A tyrosine on one of the target's helices is the landmark of this site, lying beside a nonpolar patch with acidic residues along its edge. The target is a DUF1285 domain-containing protein from Alteromonadaceae, and the binder is a 64-residue minibinder. Every structure and binding effect described here comes from computation, not measurement.

Target sequence: MDLSQLSASLRDSLDSLKDSSTGAPVESWDPPFCGDIPLKIAFDGTWLYQGTPFTRPKLVALFASVLKKEGNDYFLVTPAEKVKINVDDVPFVIIDWERRGTTIWVKTQTGSTFPLNSDHAVSCRPLPNQPDADIPYVKVRHNLYARFHQNVYYQMLDEADMIEQDGQTLLLLKSDGLSIILGQMKC

Starting binder: MLKFWKKLSRKEKKLIVKGELKKRYFIADSGKNYSKEEIYEIRKGFYEKELPHHNPGLVKLIFK

Folding the sequences together gives this model.
Amino acid sequence: MDLSQLSASLRDSLDSLKDSSTGAPVESWDPPFCGDIPLKIAFDGTWLYQGTPFTRPKLVALFASVLKKEGNDYFLVTPAEKVKINVDDVPFVIIDWERRGTTIWVKTQTGSTFPLNSDHAVSCRPLPNQPDADIPYVKVRHNLYARFHQNVYYQMLDEADMIEQDGQTLLLLKSDGLSIILGQMKC
Amino acid sequence: MLKFWKKLSRKEKKLIVKGELKKRYFIADSGKNYSKEEIYEIRKGFYEKELPHHNPGLVKLIFK
Repeated sequence: MDLSQLSASLRDSLDSLKDSSTGAPVESWDPPFCGDIPLKIAFDGTWLYQGTPFTRPKLVALFASVLKKEGNDYFLVTPAEKVKINVDDVPFVIIDWERRGTTIWVKTQTGSTFPLNSDHAVSCRPLPNQPDADIPYVKVRHNLYARFHQNVYYQMLDEADMIEQDGQTLLLLKSDGLSIILGQMKC
Repeated sequence: MLKFWKKLSRKEKKLIVKGELKKRYFIADSGKNYSKEEIYEIRKGFYEKELPHHNPGLVKLIFK
């Protein structure tokens, strides 16, 4: 199955849905597994097909809208089929941000824009293979997460407030009344 | 560490923490295993970017 066949199948499946709600209800679908495709989301968020980057924004947005994670594996799903893809770390990378009033808004490499709030919470956790490097991740939806692009993280640190508590020094930003912990250092 | 930490200004403390967090993120984001010598140079570069150029004593406090 190549990308053109997959995109046509997805559009047909999504067009056949009678539900008027926005967004695909991928968690409610239990389609048959239809094998692997040579599609990868690299560590930096680049989409690769057969090892070659492709820059088709509407197609990337379509595939991103039907991502599902089961255990440690990632899939593109429709009501009719499920195909496995590879993801090096997380499927989303935040490439831009801005403050709108009291709320920070972010944009992913897949074109999604959303606020940092209780629905899109930020939490620090270690990377695989580097347990001492606790960095922030953002919930995008369900069990799918984003990581900040390095430039975005550095810009956020430059604007962050500092708080000292219990021998720890934290850098944080405020968004929608929440404290977004960017990191901490024992002092 | 606690001794010199309390003597630092709020601005100096913030610069040190920013440098450390930026270094950690760089290493984490790279996916590479760096040697001790490489980590030393990486730390030095991040702290020099964040610290005043005319404060070599503060740099020495960071690099034990």

The binder's first helix supplies most of the interface, and its second also reaches the landmark, target Tyr154. Each candidate mutates the parent sequence, meaning the best binder so far, and is compared with it.

## Candidate 1: position 26

Problem: Binder Phe26, in the first helix, only grazes target Gln150 and Tyr154. Is binding predicted to survive p.Phe26Tyr intact?

Solution: Yes, intact. Tyrosine brushes the same residues, and its added hydroxyl apparently finds no useful partner. The parent sequence stays.

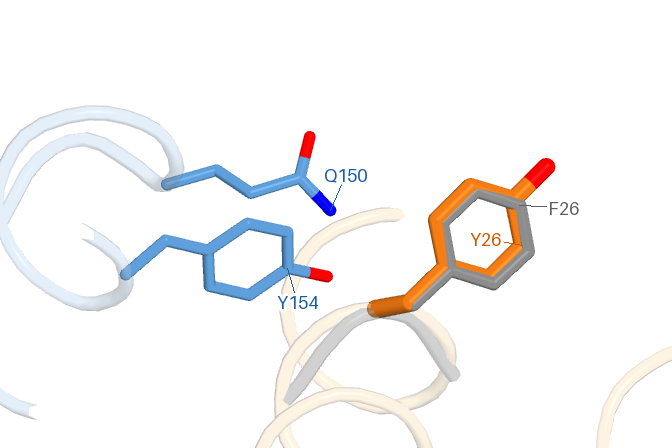
The p.Phe26Tyr mutation beside target Gln150 and Tyr154, with the old side chain gray, the new one orange and target residues blue. These views use one predicted model apiece and draw its polar contacts as dashes; the text goes by what most predictions agree on, which may be fewer bonds.

## Candidate 2: position 22

Problem: Binder Lys22 lies against target Tyr154 and Leu157, has a backbone hydrogen bond with Tyr154, and forms a salt bridge with Asp158. Is predicted binding lower or higher after p.Lys22Tyr?

Solution: Lower. Tyrosine retains only the packing against target Tyr154, and binder Ile16 and Ile27 also lose contacts, though others appear nearby. Lysine probably suits this spot because its carbon chain covers nonpolar surface while its charged tip reaches the acid. The mutation is discarded.

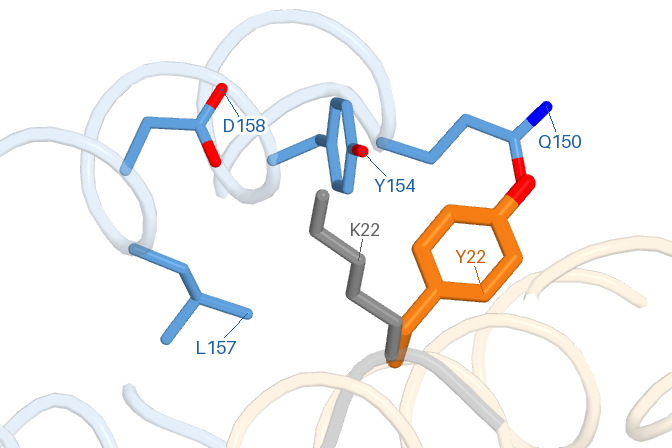
The p.Lys22Tyr mutation with target Gln150, Tyr154, Leu157 and Asp158.

## Candidate 3: position 23

Problem: Binder Lys23, in the first helix, has no lasting contact with the target. Could you tell me whether p.Lys23Ala improves the predicted affinity?

Solution: Yes, predicted affinity improves greatly. Alanine makes no lasting contact either, so the interface does not explain the gain. Alanine favors helices and may steady this one. This candidate becomes the parent sequence.

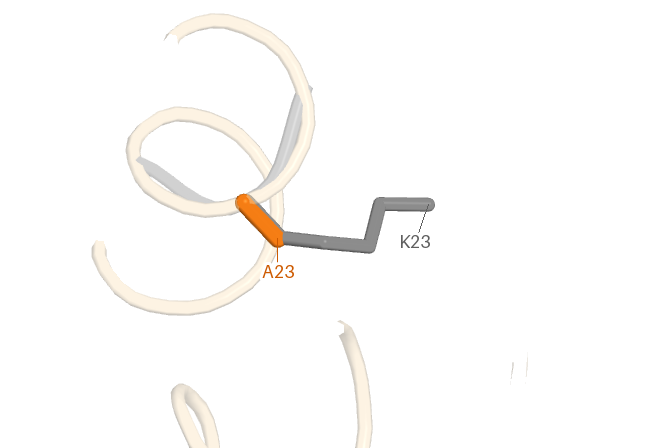
The p.Lys23Ala mutation, with no target residue near enough to be drawn.

## Candidate 4: position 26 with Ala23

Problem: Binder Phe26 still only skims target Gln150 and Tyr154. How would you summarise the binding consequence of p.Phe26Tyr in the new parent sequence?

Solution: Essentially unaltered binding is predicted. The ring remains at the margin, and binder Met1 slips off target Met185 at no evident cost. The parent sequence is retained.

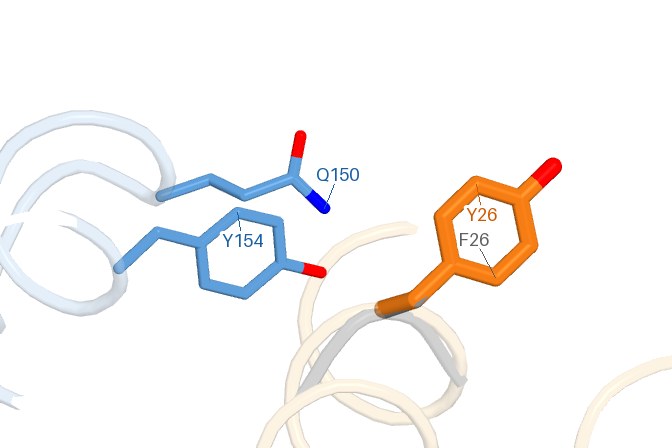
The p.Phe26Tyr mutation next to target Gln150 and Tyr154.

## Candidate 5: positions 29 and 46

Problem: Binder Asp29 forms a salt bridge with target Arg147, while binder Phe46, in the second helix, rests on target Tyr154. What's the binding verdict on p.Asp29Thr/p.Phe46Asn?

Solution: Indifferent, with no real change predicted. Thr29 trades the salt bridge for contact with target Phe43, and Asn46 hardly reaches Tyr154. Either the old contacts matter little or a gain offsets a loss. Neither mutation is kept.

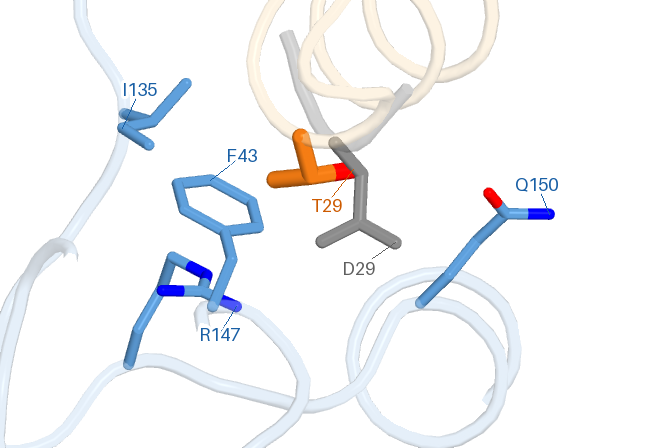
The p.Asp29Thr mutation with target Phe43, Ile135, Arg147 and Gln150.

## Candidate 6: positions 29 and 52

Problem: Binder Asp29 pairs with target Arg147, and binder Pro52, in the second helix, has no persistent target contact. Is binding predicted to survive p.Asp29Ile/p.Pro52Tyr intact?

Solution: Yes, and it improves. Ile29 gives up the salt bridge and settles against target Phe43 and Gln150, while Tyr52 makes no lasting contact. Binder Tyr25 gains packing with target Tyr154 and loses it with Phe148.

Isoleucine may cover the aromatic Phe43 better than the smaller threonine, and replacing proline may relieve the second helix. Neither mutation can be credited alone. Both enter the parent sequence, joining Ala23.

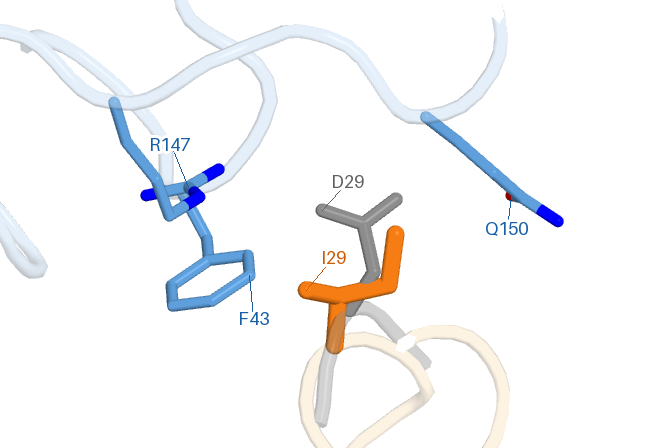
The p.Asp29Ile mutation with target Phe43, Arg147 and Gln150.

## Candidate 7: positions 25 and 50

Problem: Binder Tyr25 nestles among target Ile135, Gln150, Tyr153 and Tyr154 and hydrogen-bonds to the backbone of Phe148. Binder Glu50, in the second helix, sits near the like-charged target Asp158. Is predicted binding lower or higher after p.Tyr25Leu/p.Glu50Lys?

Solution: Much lower. Leu25 touches the same neighbors but has no hydroxyl for the hydrogen bond. Lys50 removes the apparent repulsion yet finds no steady target partner. The lost bond could matter, as could a role for Glu50 within the lysine-rich binder. The pair is dropped.

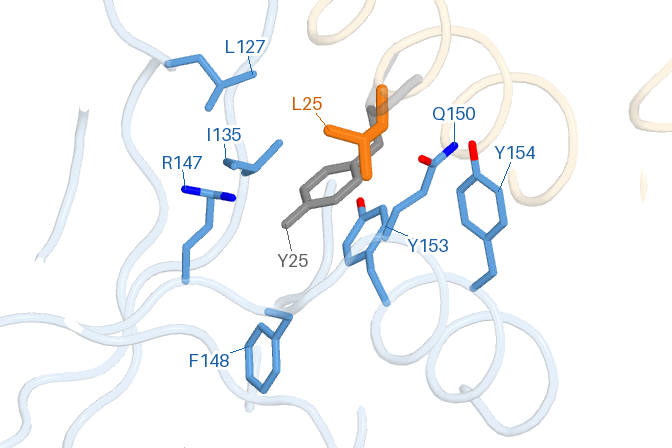
The p.Tyr25Leu mutation amid target Leu127, Ile135, Arg147, Phe148, Gln150, Tyr153 and Tyr154.

## Candidate 8: position 2

Problem: Binder Leu2, in the opening loop, has no steady hold on the target in this parent sequence. Does p.Leu2Phe improve the predicted affinity?

Solution: No, predicted affinity is steady. Phenylalanine gains no hold either, perhaps because this end of the chain is mobile. Leu2 stays.

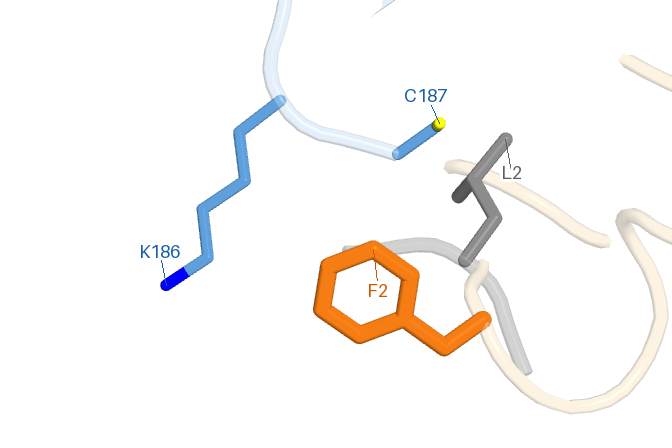
The p.Leu2Phe mutation near target Lys186 and Cys187.

## Candidate 9: positions 21 and 22

Problem: Binder Leu21 fits against target Leu157, Leu171, Gly183 and Gln184. Binder Lys22 engages target Tyr154, Leu157 and Asp158. How would you summarise the binding consequence of p.Leu21Gln/p.Lys22Asn?

Solution: Reduced binding is predicted. Gln21 gains a hydrogen bond to the backbone of target Gln184 but leaves both leucines. Asn22, like tyrosine before it, keeps only the packing against Tyr154. Polar amides probably cover this nonpolar patch poorly, and the Asp158 salt bridge is gone, though the blame cannot be divided. The parent sequence stands.

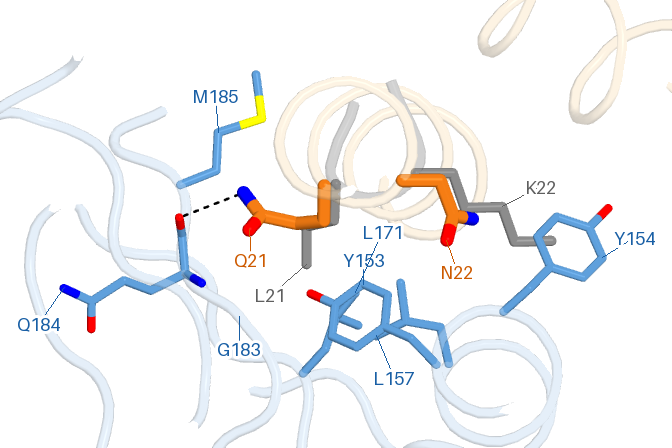
The p.Leu21Gln/p.Lys22Asn mutations with target Tyr153, Tyr154, Leu157, Leu171, Gly183, Gln184 and Met185.

## Candidate 10: positions 13 and 50

Problem: Binder Lys13, early in the first helix, lies along target Met162 and forms a salt bridge with Glu164. Binder Glu50 is close to target Asp158. What's the binding verdict on p.Lys13Asn/p.Glu50Lys?

Solution: Unfavorable, with far weaker binding predicted. Asn13 only grazes target Met162, Glu164 and Thr169, and binder Trp5 loses its contacts with Glu164, Thr169 and Cys187. Lys50 again finds no partner. Its presence in this steep drop and that of candidate 7 makes it a suspect, but it is not tested alone. Neither mutation is carried forward.

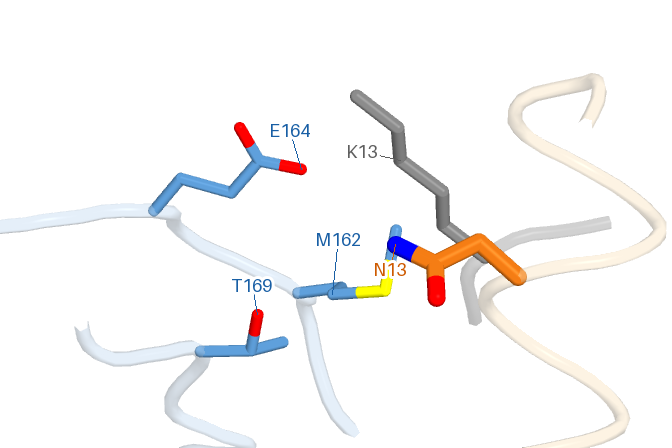
The p.Lys13Asn mutation with target Met162, Glu164 and Thr169.

## Candidate 11: positions 14 and 24

Problem: Binder Lys14 touches target Met162 and hydrogen-bonds to the backbone of Ala160. Binder Arg24 bonds to the backbone of target Gln184. Is binding predicted to survive p.Lys14Tyr/p.Arg24Met intact?

Solution: Yes, with little change. Tyr14 bonds to the backbone of target Leu157 and Asp158 and leans on Met162 and Leu171. Met24 exchanges its hydrogen bond for contact with target Ala133. The new contacts seem to compensate for the old, and the parent sequence stays.

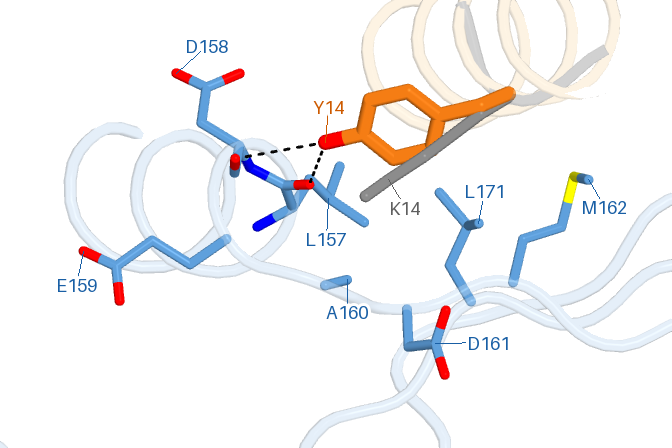
The p.Lys14Tyr mutation with target Leu157, Asp158, Glu159, Ala160, Asp161, Met162 and Leu171.

## Candidate 12: positions 24 and 26

Problem: Binder Arg24 hydrogen-bonds to the backbone of target Gln184, and binder Phe26 brushes target Gln150 and Tyr154. Is predicted binding lower or higher after p.Arg24Tyr/p.Phe26Trp?

Solution: Neither; it is essentially the same. Tyr24 rests on target Ala133, as methionine does, and even the large Trp26 ring only skims the surface. Both positions appear tolerant, and neither mutation is adopted.

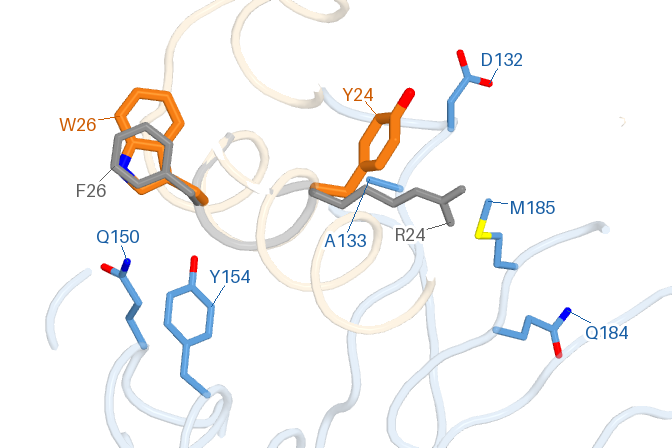
The p.Arg24Tyr/p.Phe26Trp mutations with target Asp132, Ala133, Gln150, Tyr154, Gln184 and Met185.

## Candidate 13: positions 13 and 21

Problem: Binder Lys13 contacts target Met162 and Glu164, while binder Leu21 spans target Leu157, Leu171, Gly183 and Gln184. Could you tell me whether p.Lys13Asp/p.Leu21Val improves the predicted affinity?

Solution: No, predicted affinity drops. Asp13 keeps target Met162 but loses Glu164, which now pairs with binder Arg10, and binder Trp5 loses its grip. Val21 touches target Tyr153 and both leucines but falls short of Gly183 and Gln184.

An acid near Glu164 may be unwelcome, and valine is shorter than leucine and less suited to a helix. Either could explain the drop, and both are discarded.

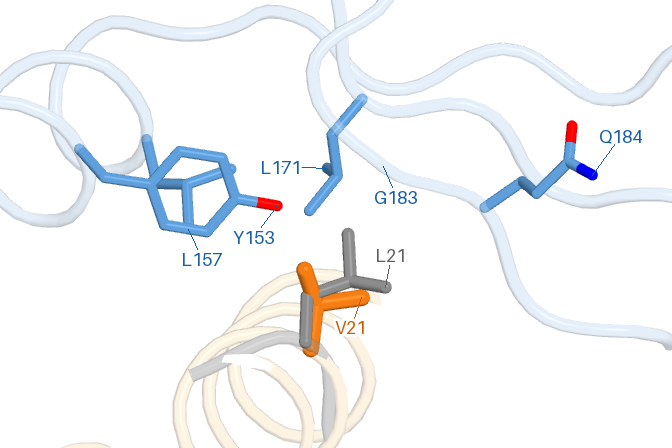
The p.Leu21Val mutation with target Tyr153, Leu157, Leu171, Gly183 and Gln184.

## Candidate 14: position 13

Problem: Binder Lys13 rests on target Met162 and pairs its charge with Glu164. How would you summarise the binding consequence of p.Lys13Gln?

Solution: Essentially unaltered binding is predicted. Glutamine keeps the Met162 contact, and binder Arg10 takes over the salt bridge to target Glu164. Binder Trp5 loses its hold on Glu164 and Thr169 without evident cost.

The lysine's salt bridge therefore seems replaceable. The earlier drops may reflect the shorter side chains at position 13 or the accompanying mutations. Lys13 stays.

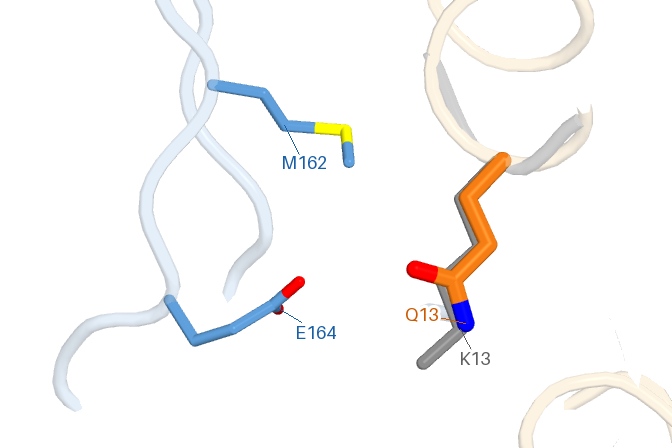
The p.Lys13Gln mutation with target Met162 and Glu164.

## Candidate 15: positions 10 and 28

Problem: Binder Arg10 forms a salt bridge with target Asp161 and meets Met162 through both packing and a backbone hydrogen bond. Binder Ala28 lightly touches target Leu127, Gln130 and Ile135. What's the binding verdict on p.Arg10Ile/p.Ala28Ser?

Solution: Indifferent, with no real change predicted. Ile10 scarcely reaches target Met162, and Ser28 brushes the same residues as alanine, plus Ala133. Arginine's polar contacts may be worth little here because water competes for them. The parent sequence is unchanged.

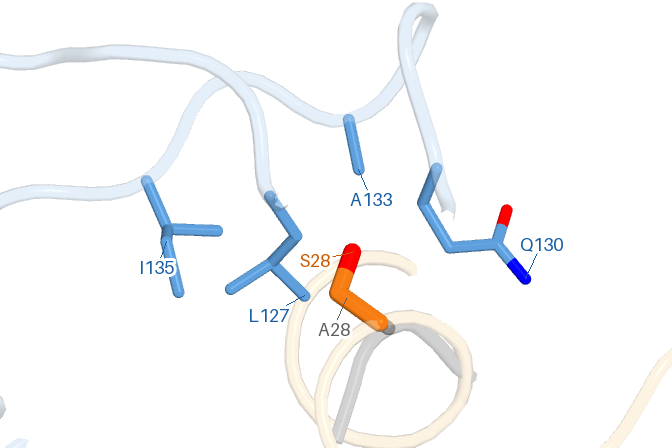
The p.Ala28Ser mutation with target Leu127, Gln130, Ala133 and Ile135.

## What the predictions favor

The best design is candidate 6, carrying p.Lys23Ala/p.Asp29Ile/p.Pro52Tyr. It is predicted to bind far better than the starting binder, and its interface is modelled with confidence.

Final binder: MLKFWKKLSRKEKKLIVKGELKARYFIAISGKNYSKEEIYEIRKGFYEKELYHHNPGLVKLIFK

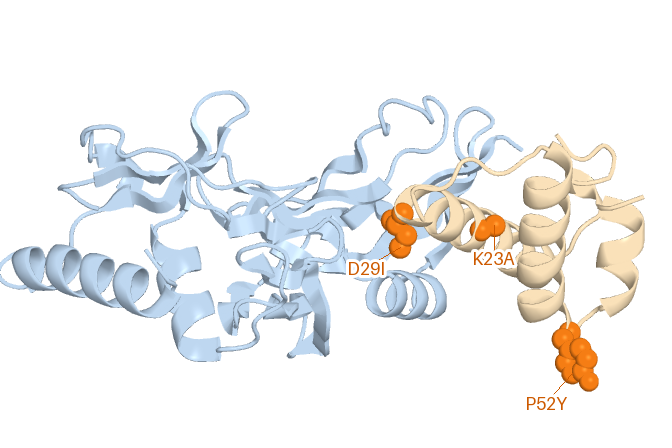
The whole final complex, with the target pale blue, the binder pale orange and the side chains that differ from the start as orange spheres.

The predictions favor a helix that lays nonpolar side chains over target Leu157, Leu171 and Met185, as binder Leu21 and the unmutated Ile16 and Val17 do. Position 22 prefers lysine, which both covers target Tyr154 and Leu157 and reaches Asp158. Tyrosine at 25 combines packing with a hydrogen bond to the backbone of target Phe148, though its value is not isolated. Away from the interface, alanine at 23 gives the clearest gain. Isoleucine at 29, against target Phe43, is favored together with tyrosine at 52.

Binder positions 2, 10, 14, 24, 26 and 28 tolerate the replacements tried, and position 13 accepts glutamine. The predictions argue against replacing Lys22. On the evidence of paired mutations only, they also discourage a polar or shorter residue at 21, leucine at 25, asparagine or aspartate at 13, and lysine at 50, however inviting the nearby target Asp158 looks.